The target was the ribosome-associated heat shock protein Hsp15.

Target sequence: MRLDKFLWFTRLTKTRTLAQALAAEGHLRIDGRAVDRAHAEVRVGQVLSFPLHGRVRVLRVLALPARRGSAPEAQACYDDLAPPPQAANVSQQAASD

Starting minibinder sequence: QNFFSKATLKRIKERNDDLAERTFERYSERAKRSPEVQALLKRAMSLFILMDIMLDRMIARAQ

The predicted pose of the binder on its target:
């Protein structure tokens, strides 16, 4: 499916226009390759990495949504590959609760 | 404050792009089977993105 639709349908961006801008910025990578086109193909199993809201997101595509669904539907389409905190971060983990 | 020429920064950016592609190609299949390799791959992809952003900012400011 199109990259811009994937970003928009999964609620990673609020609008398709923001998804198109994110794709055109040239910092988004699919399987490590930089893309700069909103219509770049996204497939199940690929890894997307990109800057969003001052952070880098790294996620694996689990499913391709047919529509901009609810937040749970959107989150089910990808796996966020953020590493867990180290054991030394117990106080930080408690603060995030 | 850039200490490197625009041409030098662009070469570093090209090497960063190549390294990101090769790193993903080398470790992507192992990452599917090993949570440790997956965590390392995620960290590596994040660093390549941050480096790319920083290099673009430096190139824009270079003489």
């Amino acid at each position: 499916m199109r990259l811009d639709k994937f970003l928009w349908f999964t609620r990673l961006t609020k609008t398709r226009t923001l998804a198109q801008a994110l794709a055109a910025e040239g910092h988004l990578r699919i399987d490590g390759r930089a893309v700069d086109r909103a219509h770049a193909e996204v497939r199940v199993g690929q890894v997307l990495s990109f800057p969003l809201h001052g952070r880098v997101r790294v996620l694996r595509v689990l499913a391709l949504p047919a529509r901009r669904g609810s937040a749970p539907e959107a989150q089910a389409c990808y796996d966020d590959l953020a590493p867990p905190p180290q054991a030394a971060n117990v106080s930080q983990q408690a603060a995030s609760d | 404050q850039n200490f490197f020429s625009k041409a030098t920064l662009k070469r570093i950016k090209e090497r960063n792009d190549d390294l990101a592609e090769r790193t993903f190609e080398r470790y992507s299949e192992r990452a599917k089977r090993s949570p440790e390799v997956q965590a390392l791959l995620k960290r590596a992809m994040s660093l390549f993105i941050l480096m790319d952003i920083m290099l673009d900012r430096m190139i824009a400011r270079a003489q």

All structures and binding outcomes described here were computed, and none was measured.

Step 1 introduced D17→I into the binder's first helix, and predicted binding was greatly reduced. D17 had formed a salt bridge with R29, in a loop of the target. Isoleucine offers an arginine neither an opposite charge nor a hydrogen bond acceptor, and the variant could not be placed reliably on the target. The charge pair was therefore probably an anchor. The starting design remained the incumbent, the best design so far and the basis for the next step.

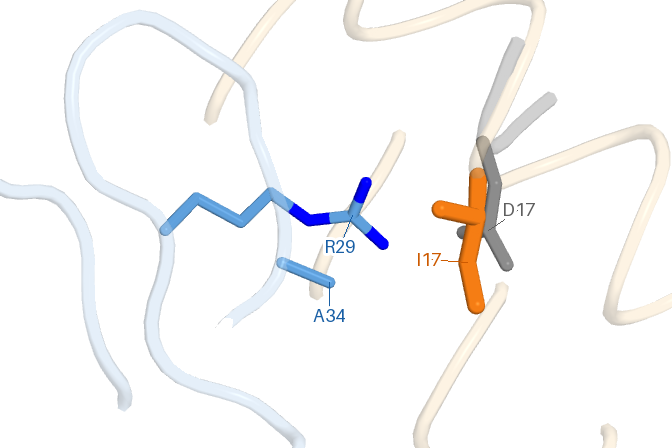
D17→I beside target R29 and A34, with the old side chain in gray, the new one in orange and the target's residues in blue. The close-ups each come from a single predicted structure, whose polar contacts are dashed; the text counts only contacts that most of the models share.

Step 2 tried Q38→I/K42→L in the second helix and left predicted binding essentially unchanged. Q38 had rested against target L81, whereas I38 found no lasting partner. K42 had lain against target V58 and L81, and L42 met V58 and A82 instead. Binder I49 also lost contact with target R29. The hydrocarbon stem of a lysine can already cover a nonpolar patch, which may be why adding hydrophobicity here brought no net gain. Neither mutation was kept.

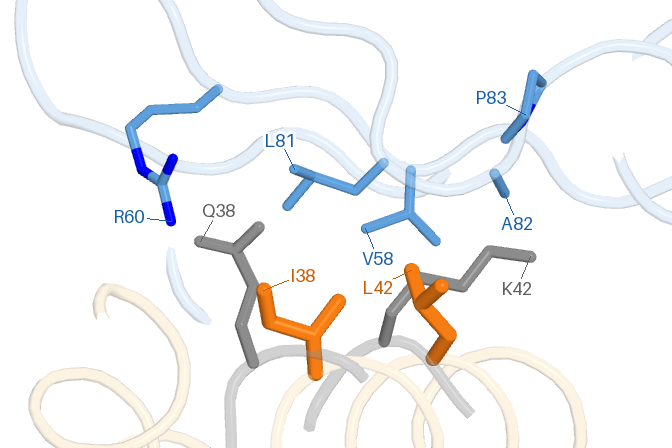
Q38→I/K42→L with target V58, R60, L81, A82 and P83.

With E14→R/D56→S in step 3, predicted binding was improved. Binder position 14 had no persistent target contact before or after. D56 had hydrogen bonded to target H27, which the shorter serine only grazed. Elsewhere, binder K32 settled against target R60, and I49 parted from target R29. These contacts did not explain the gain, and neither mutation could be credited alone. Both were carried forward in the new incumbent.

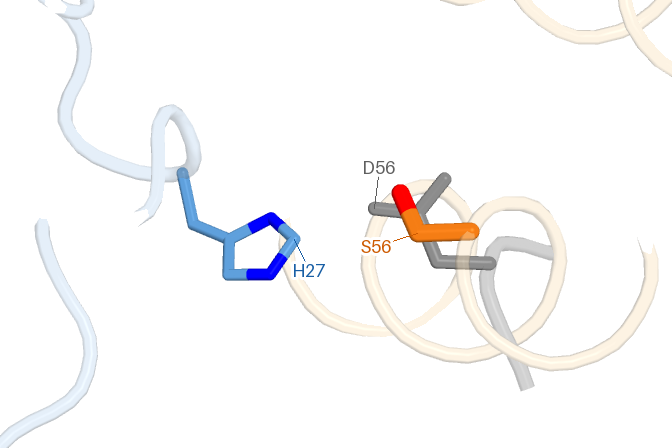
D56→S next to target H27.

The pair in step 4, M45→E/S46→A, was expected to reduce affinity. M45 had skimmed target G32, S49 and V58, and glutamate stayed just as peripheral while also approaching R29. A46 preserved the serine's contact with target V56, and binder I49 exchanged target F50 for R29. A carboxylate placed near nonpolar V58 without a firm salt bridge may have cost more in lost hydration than it repaid, although the alanine could also have contributed. The incumbent stood.

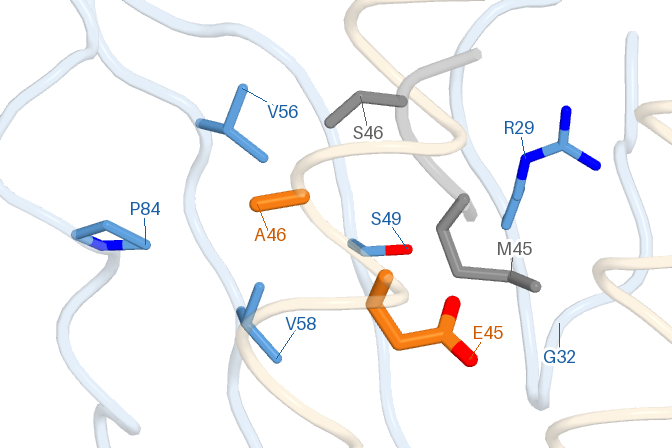
M45→E/S46→A among target R29, G32, S49, V56 and V58.

Step 5 made F24→Y/I49→S, and predicted binding was sharply reduced. In the incumbent, F24 lay against target D31, G32 and V47, while I49 covered the target's strand residues S49, F50, P51 and V56. The variant gave no trustworthy complex and was dropped. Serine would leave much of that largely nonpolar surface uncovered, and tyrosine would add a hydroxyl that needs room and a partner, so either mutation could have been responsible.

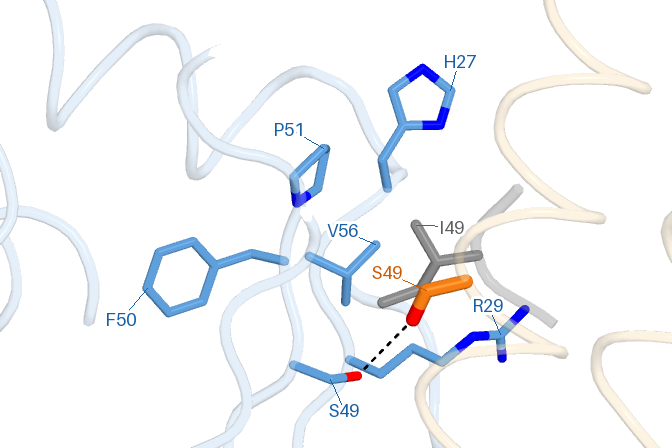
Binder I49→S facing target S49, F50, P51 and V56.

In step 6, the single mutation D52→H greatly reduced predicted binding. The incumbent's D52, on the second helix, formed a hydrogen bond with target H27. Histidine can also make hydrogen bonds, but it is bulkier and lacks the negative charge, and with it no dependable binding mode emerged. This suggested that the target loop carrying H27 and R29 preferred a compact carboxylate. The aspartate stayed.

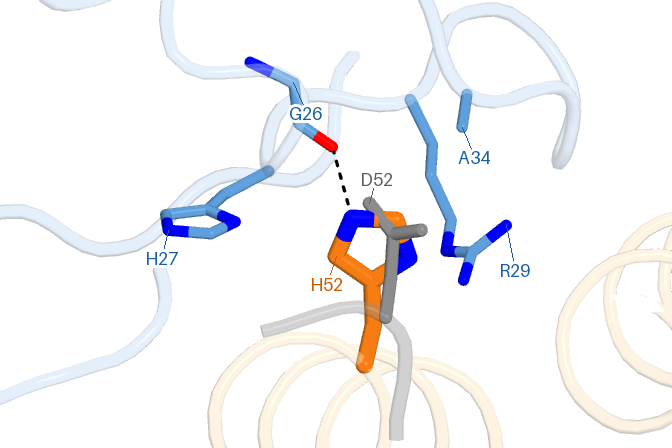
D52→H near target G26, H27, R29 and A34.

Step 7 combined D17→R/L50→S, with a large reduction in expected affinity. The first mutation replaced the salt bridge partner of target R29 with a like charge, and the second removed a nonpolar side chain from target V56. The binder's position became too uncertain for new contacts to be read. Repulsion at R29 would agree with step 1, where losing the acid was enough to do harm, but the share due to serine was unknown. Both were discarded.

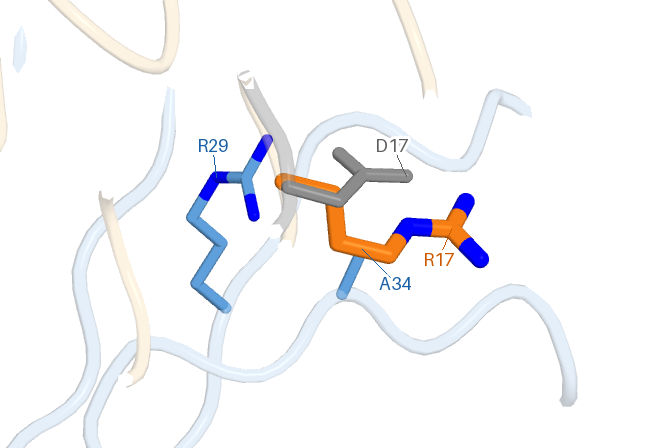
D17→R, overlaid on the incumbent's pose, with target R29 and A34.

D52→R followed in step 8, and predicted binding was strongly reduced. An aspartate that hydrogen bonded to target H27 became a long, positive side chain close to target R29, and the model found no convincing way to seat the binder. As with histidine, extra bulk and the loss of negative charge were plausible causes, here perhaps compounded by repulsion. The incumbent was retained.

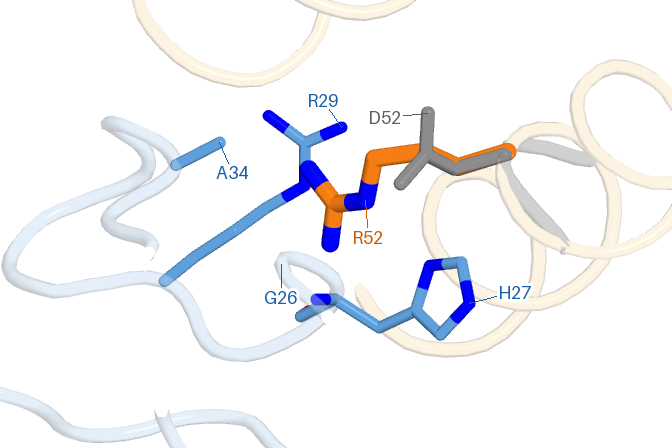
D52→R, superimposed on the incumbent's pose, with target G26, H27, R29 and A34.

Step 9 turned two acids into amides, D17→N/E21→Q, and predicted binding was reduced. N17 still reached target R29, but through a hydrogen bond in place of the salt bridge. E21 had leaned on target R33, while Q21 only brushed G32 and R33. The loss was milder than with isoleucine at position 17, consistent with a neutral polar group preserving part of the interaction. This arginine-rich loop appeared to favor full negative charges, and both acids were kept.

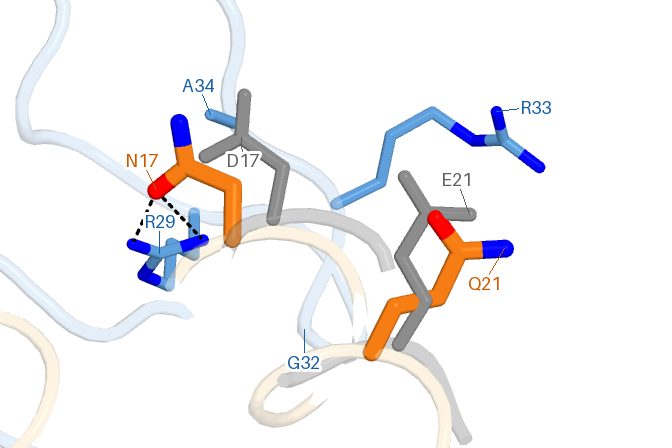
D17→N/E21→Q along target R29, G32, R33 and A34.

For K42→L/D52→T in step 10, the model gave a large reduction in affinity. In the incumbent, K42 touched target V58 and A82 and formed a salt bridge with D80. Leucine met V58 and L81 but could not keep that bridge. T52 lay against target H27 and hydrogen bonded to R29 instead, and binder K32 lost its contact with target R60. Since leucine had been tolerated in step 2, the missing carboxylate at 52 seemed the likelier cause, though the backgrounds differed. The pair was rejected.

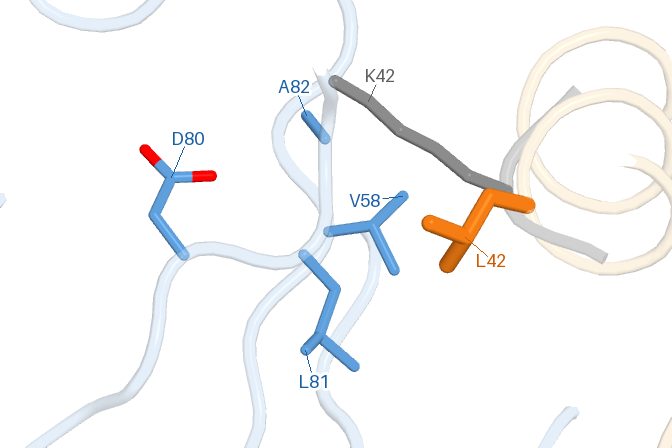
K42→L with target V58, D80, L81 and A82.

Step 11 tested F24→R/I53→A, which severely reduced predicted binding. F24 had spread its ring over target D31, G32 and V47, and I53 had fitted against target H27 and P51. Arginine might in principle pair with D31, but no reliable complex was obtained. Removing nonpolar bulk from both helices at once probably left too little close packing, and the incumbent was unaltered.

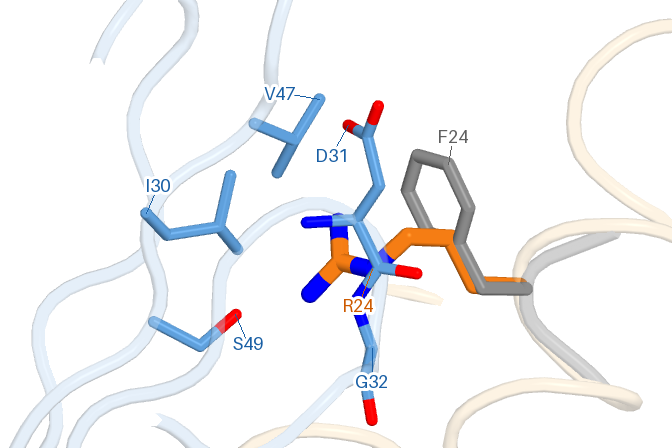
F24→R, laid over the incumbent's pose, with target I30, D31, G32, V47 and S49.

After A20→L/D52→S in step 12, expected affinity was much lower. A20 had sat against target R29, and the larger leucine reached G32 as well. S52 lost the hydrogen bond to target H27 and made only glancing contact with R29. The whole binder shifted, so that its E21 gained a salt bridge with R29 while its I49 came away from target F50 and P51. Leucine may have acted as a wedge, or serine may have released an anchor. The new contacts evidently did not make up for those lost, and the variant was set aside.

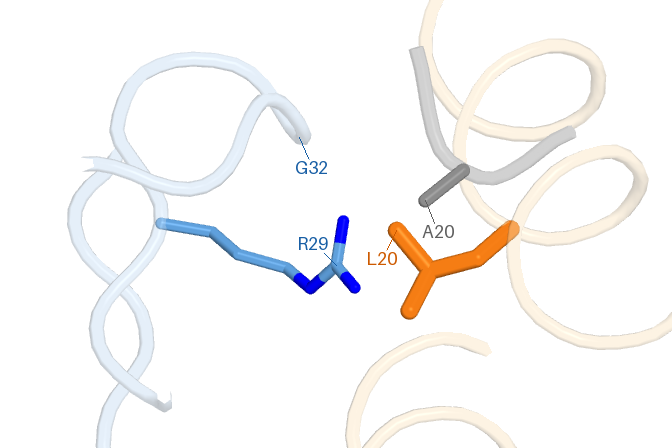
A20→L beside target R29 and G32.

Step 13, M45→Q/D52→T, reduced predicted binding by a wide margin. M45 had been only loosely associated with target G32, S49 and V58, whereas D52 had supplied the hydrogen bond to target H27. The variant had no well-defined placement and was not kept. An effect of glutamine could not be excluded, but every variant lacking D52 had fared badly, whether the replacement was large or small, which pointed to the carboxylate itself.

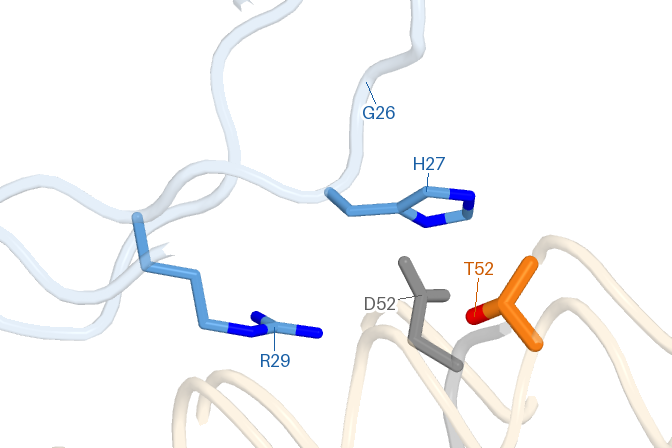
D52→T, overlaid on the incumbent's pose, with target G26, H27 and R29.

Step 14 shortened one binder side chain with I49→V, and predicted binding was improved. Valine retained the contacts with target S49, F50 and V56, though not with P51. Meanwhile binder M45 closed in on target V58, and D52 gained a salt bridge with target R29. Removing one carbon while keeping a branched, nonpolar shape may have let the second helix sit more snugly, to the benefit of neighboring residues. This variant became the incumbent.

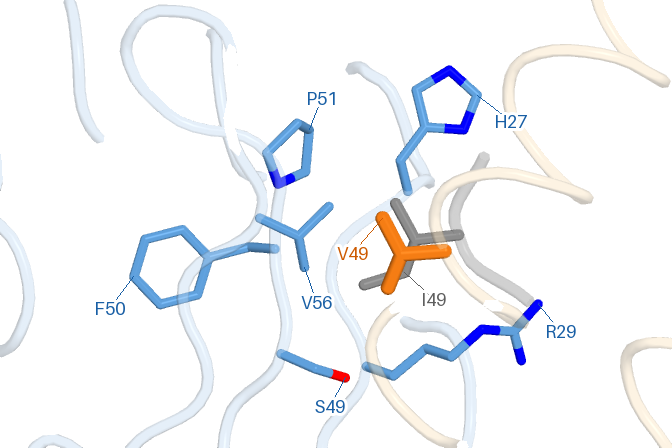
Binder I49→V with target H27, R29, S49, F50, P51 and V56.

Step 15 applied a similar trim, L50→V, and predicted binding was about the same. Leucine had rested on target V56, which valine hardly reached. That this contact could loosen at no clear cost suggested that position 50 played a supporting role. The incumbent kept its leucine.

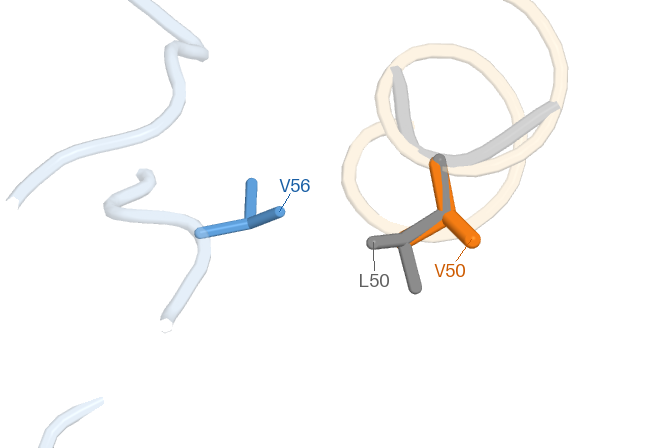
L50→V opposite target V56.

In step 16, K42→L/M45→E was expected to reduce affinity. K42 now contacted target V58, L81 and A82, of which leucine missed A82. E45 gave up the methionine's contact with V58 and hovered near target R29, G32 and S49. Binder Q38 also left target L81, and the salt bridge between D52 and target R29 disappeared. Together with step 4, this cast suspicion on glutamate at 45, although it was never tested alone. Neither mutation was adopted.

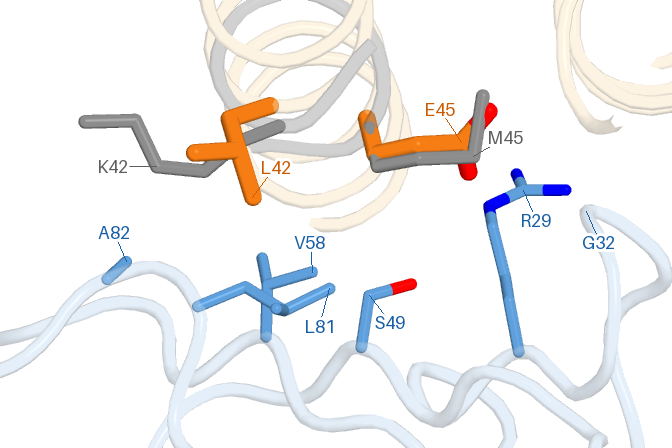
K42→L/M45→E with target R29, G32, S49, V58, L81 and A82.

Step 17 brought F24→L/F48→H, and predicted binding was greatly reduced. Like phenylalanine, L24 lay against target D31 and V47, and binder position 48 stayed at the fringe of target R29. Binder E21 even gained contact with target G32. The contacts thus did not account for so large a loss. The phenyl rings may have covered more surface or supported the binder's own fold, and both were retained.

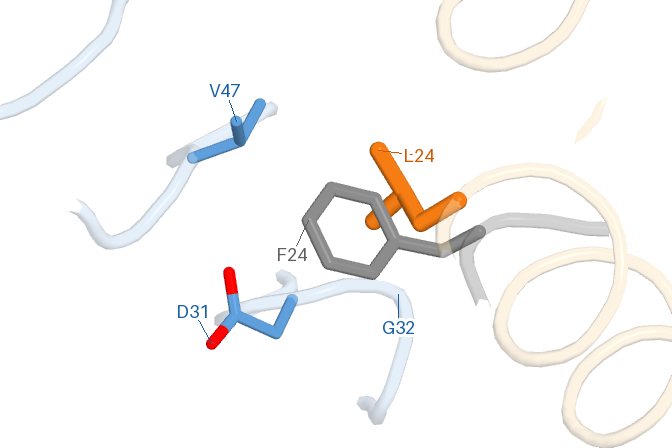
F24→L against target D31, G32 and V47.

Step 18 enlarged two side chains with F48→W/L50→F, and expected affinity fell steeply. W48 remained marginal to target R29, and the binder's new F50 engaged target V56 less than leucine had. Binder M45 gained target V47, but A20 separated from target R29 and Q38 from target L81. The larger rings seemed to disturb the fit elsewhere without adding close contacts of their own. The incumbent held.

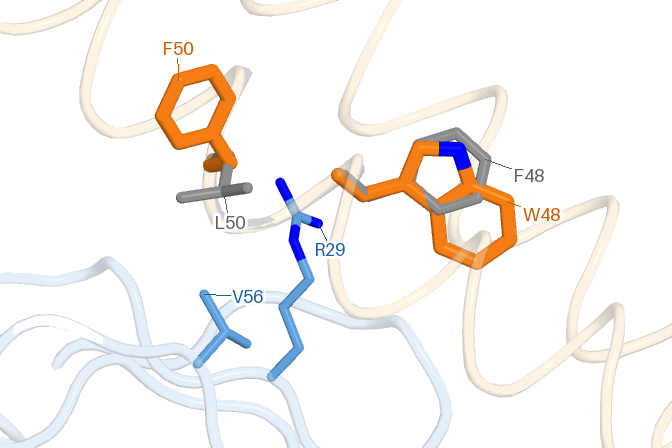
Binder F48→W/L50→F with target R29 and V56.

Step 19 introduced K42→V/S46→I, which was expected to enhance affinity. V42 maintained the lysine's contacts with target V58, L81 and A82 without bringing a charge. S46 had touched only target V56, whereas isoleucine spanned V56 and V58. Binder Q38 lost its contact with L81, and M45 its contact with V58. Better coverage of the nonpolar strand plausibly outweighed those losses, though the two mutations were not separated. Both were accepted.

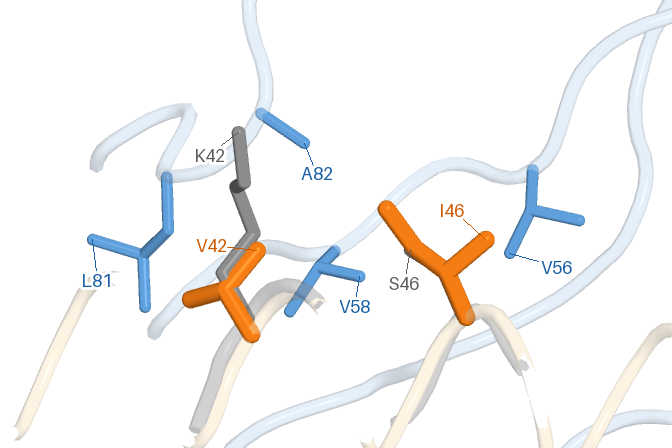
K42→V/S46→I over target V56, V58, L81 and A82.

That variant was the best of the series. It carried E14→R/K42→V/S46→I/I49→V/D56→S, its interface was modelled with confidence, and its predicted binding was greatly improved over the start.

Final sequence: QNFFSKATLKRIKRRNDDLAERTFERYSERAKRSPEVQALLVRAMILFVLMDIMLSRMIARAQ

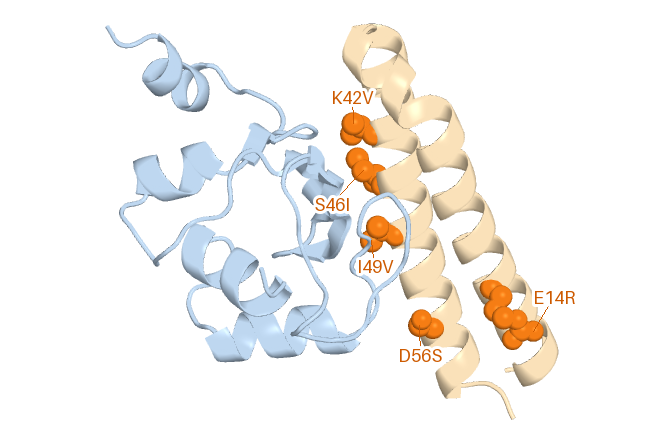
The whole final complex, with the target in pale blue, the binder in pale orange and the side chains that differ from the start as orange spheres.

The predictions favored a binder that met the target's H27 and R29 loop with acids and its strands with nonpolar side chains. In the best design, binder D17 and D52 both formed salt bridges with target R29, and D52 also hydrogen bonded to H27. Nearby, the binder's small A20 lay against R29, its E21 against R33, and its aromatic F24 against D31 and V47, although these three were only ever changed alongside another residue.

On the second helix, the predictions favored branched aliphatic residues of modest size. Binder V42 and I46 together covered target V56, V58, L81 and A82, V49 sat on target S49, F50, P51 and V56, and I53 lay against target H27 and P51. Binder position 50 accepted leucine or valine. The clearest thing to avoid was removing either aspartate at 17 or 52. On the less direct evidence of paired mutations, the predictions also disfavored replacing F24, placing glutamate at 45, shrinking 49 to serine or 53 to alanine, and adding bulk at 20, 48 or 50.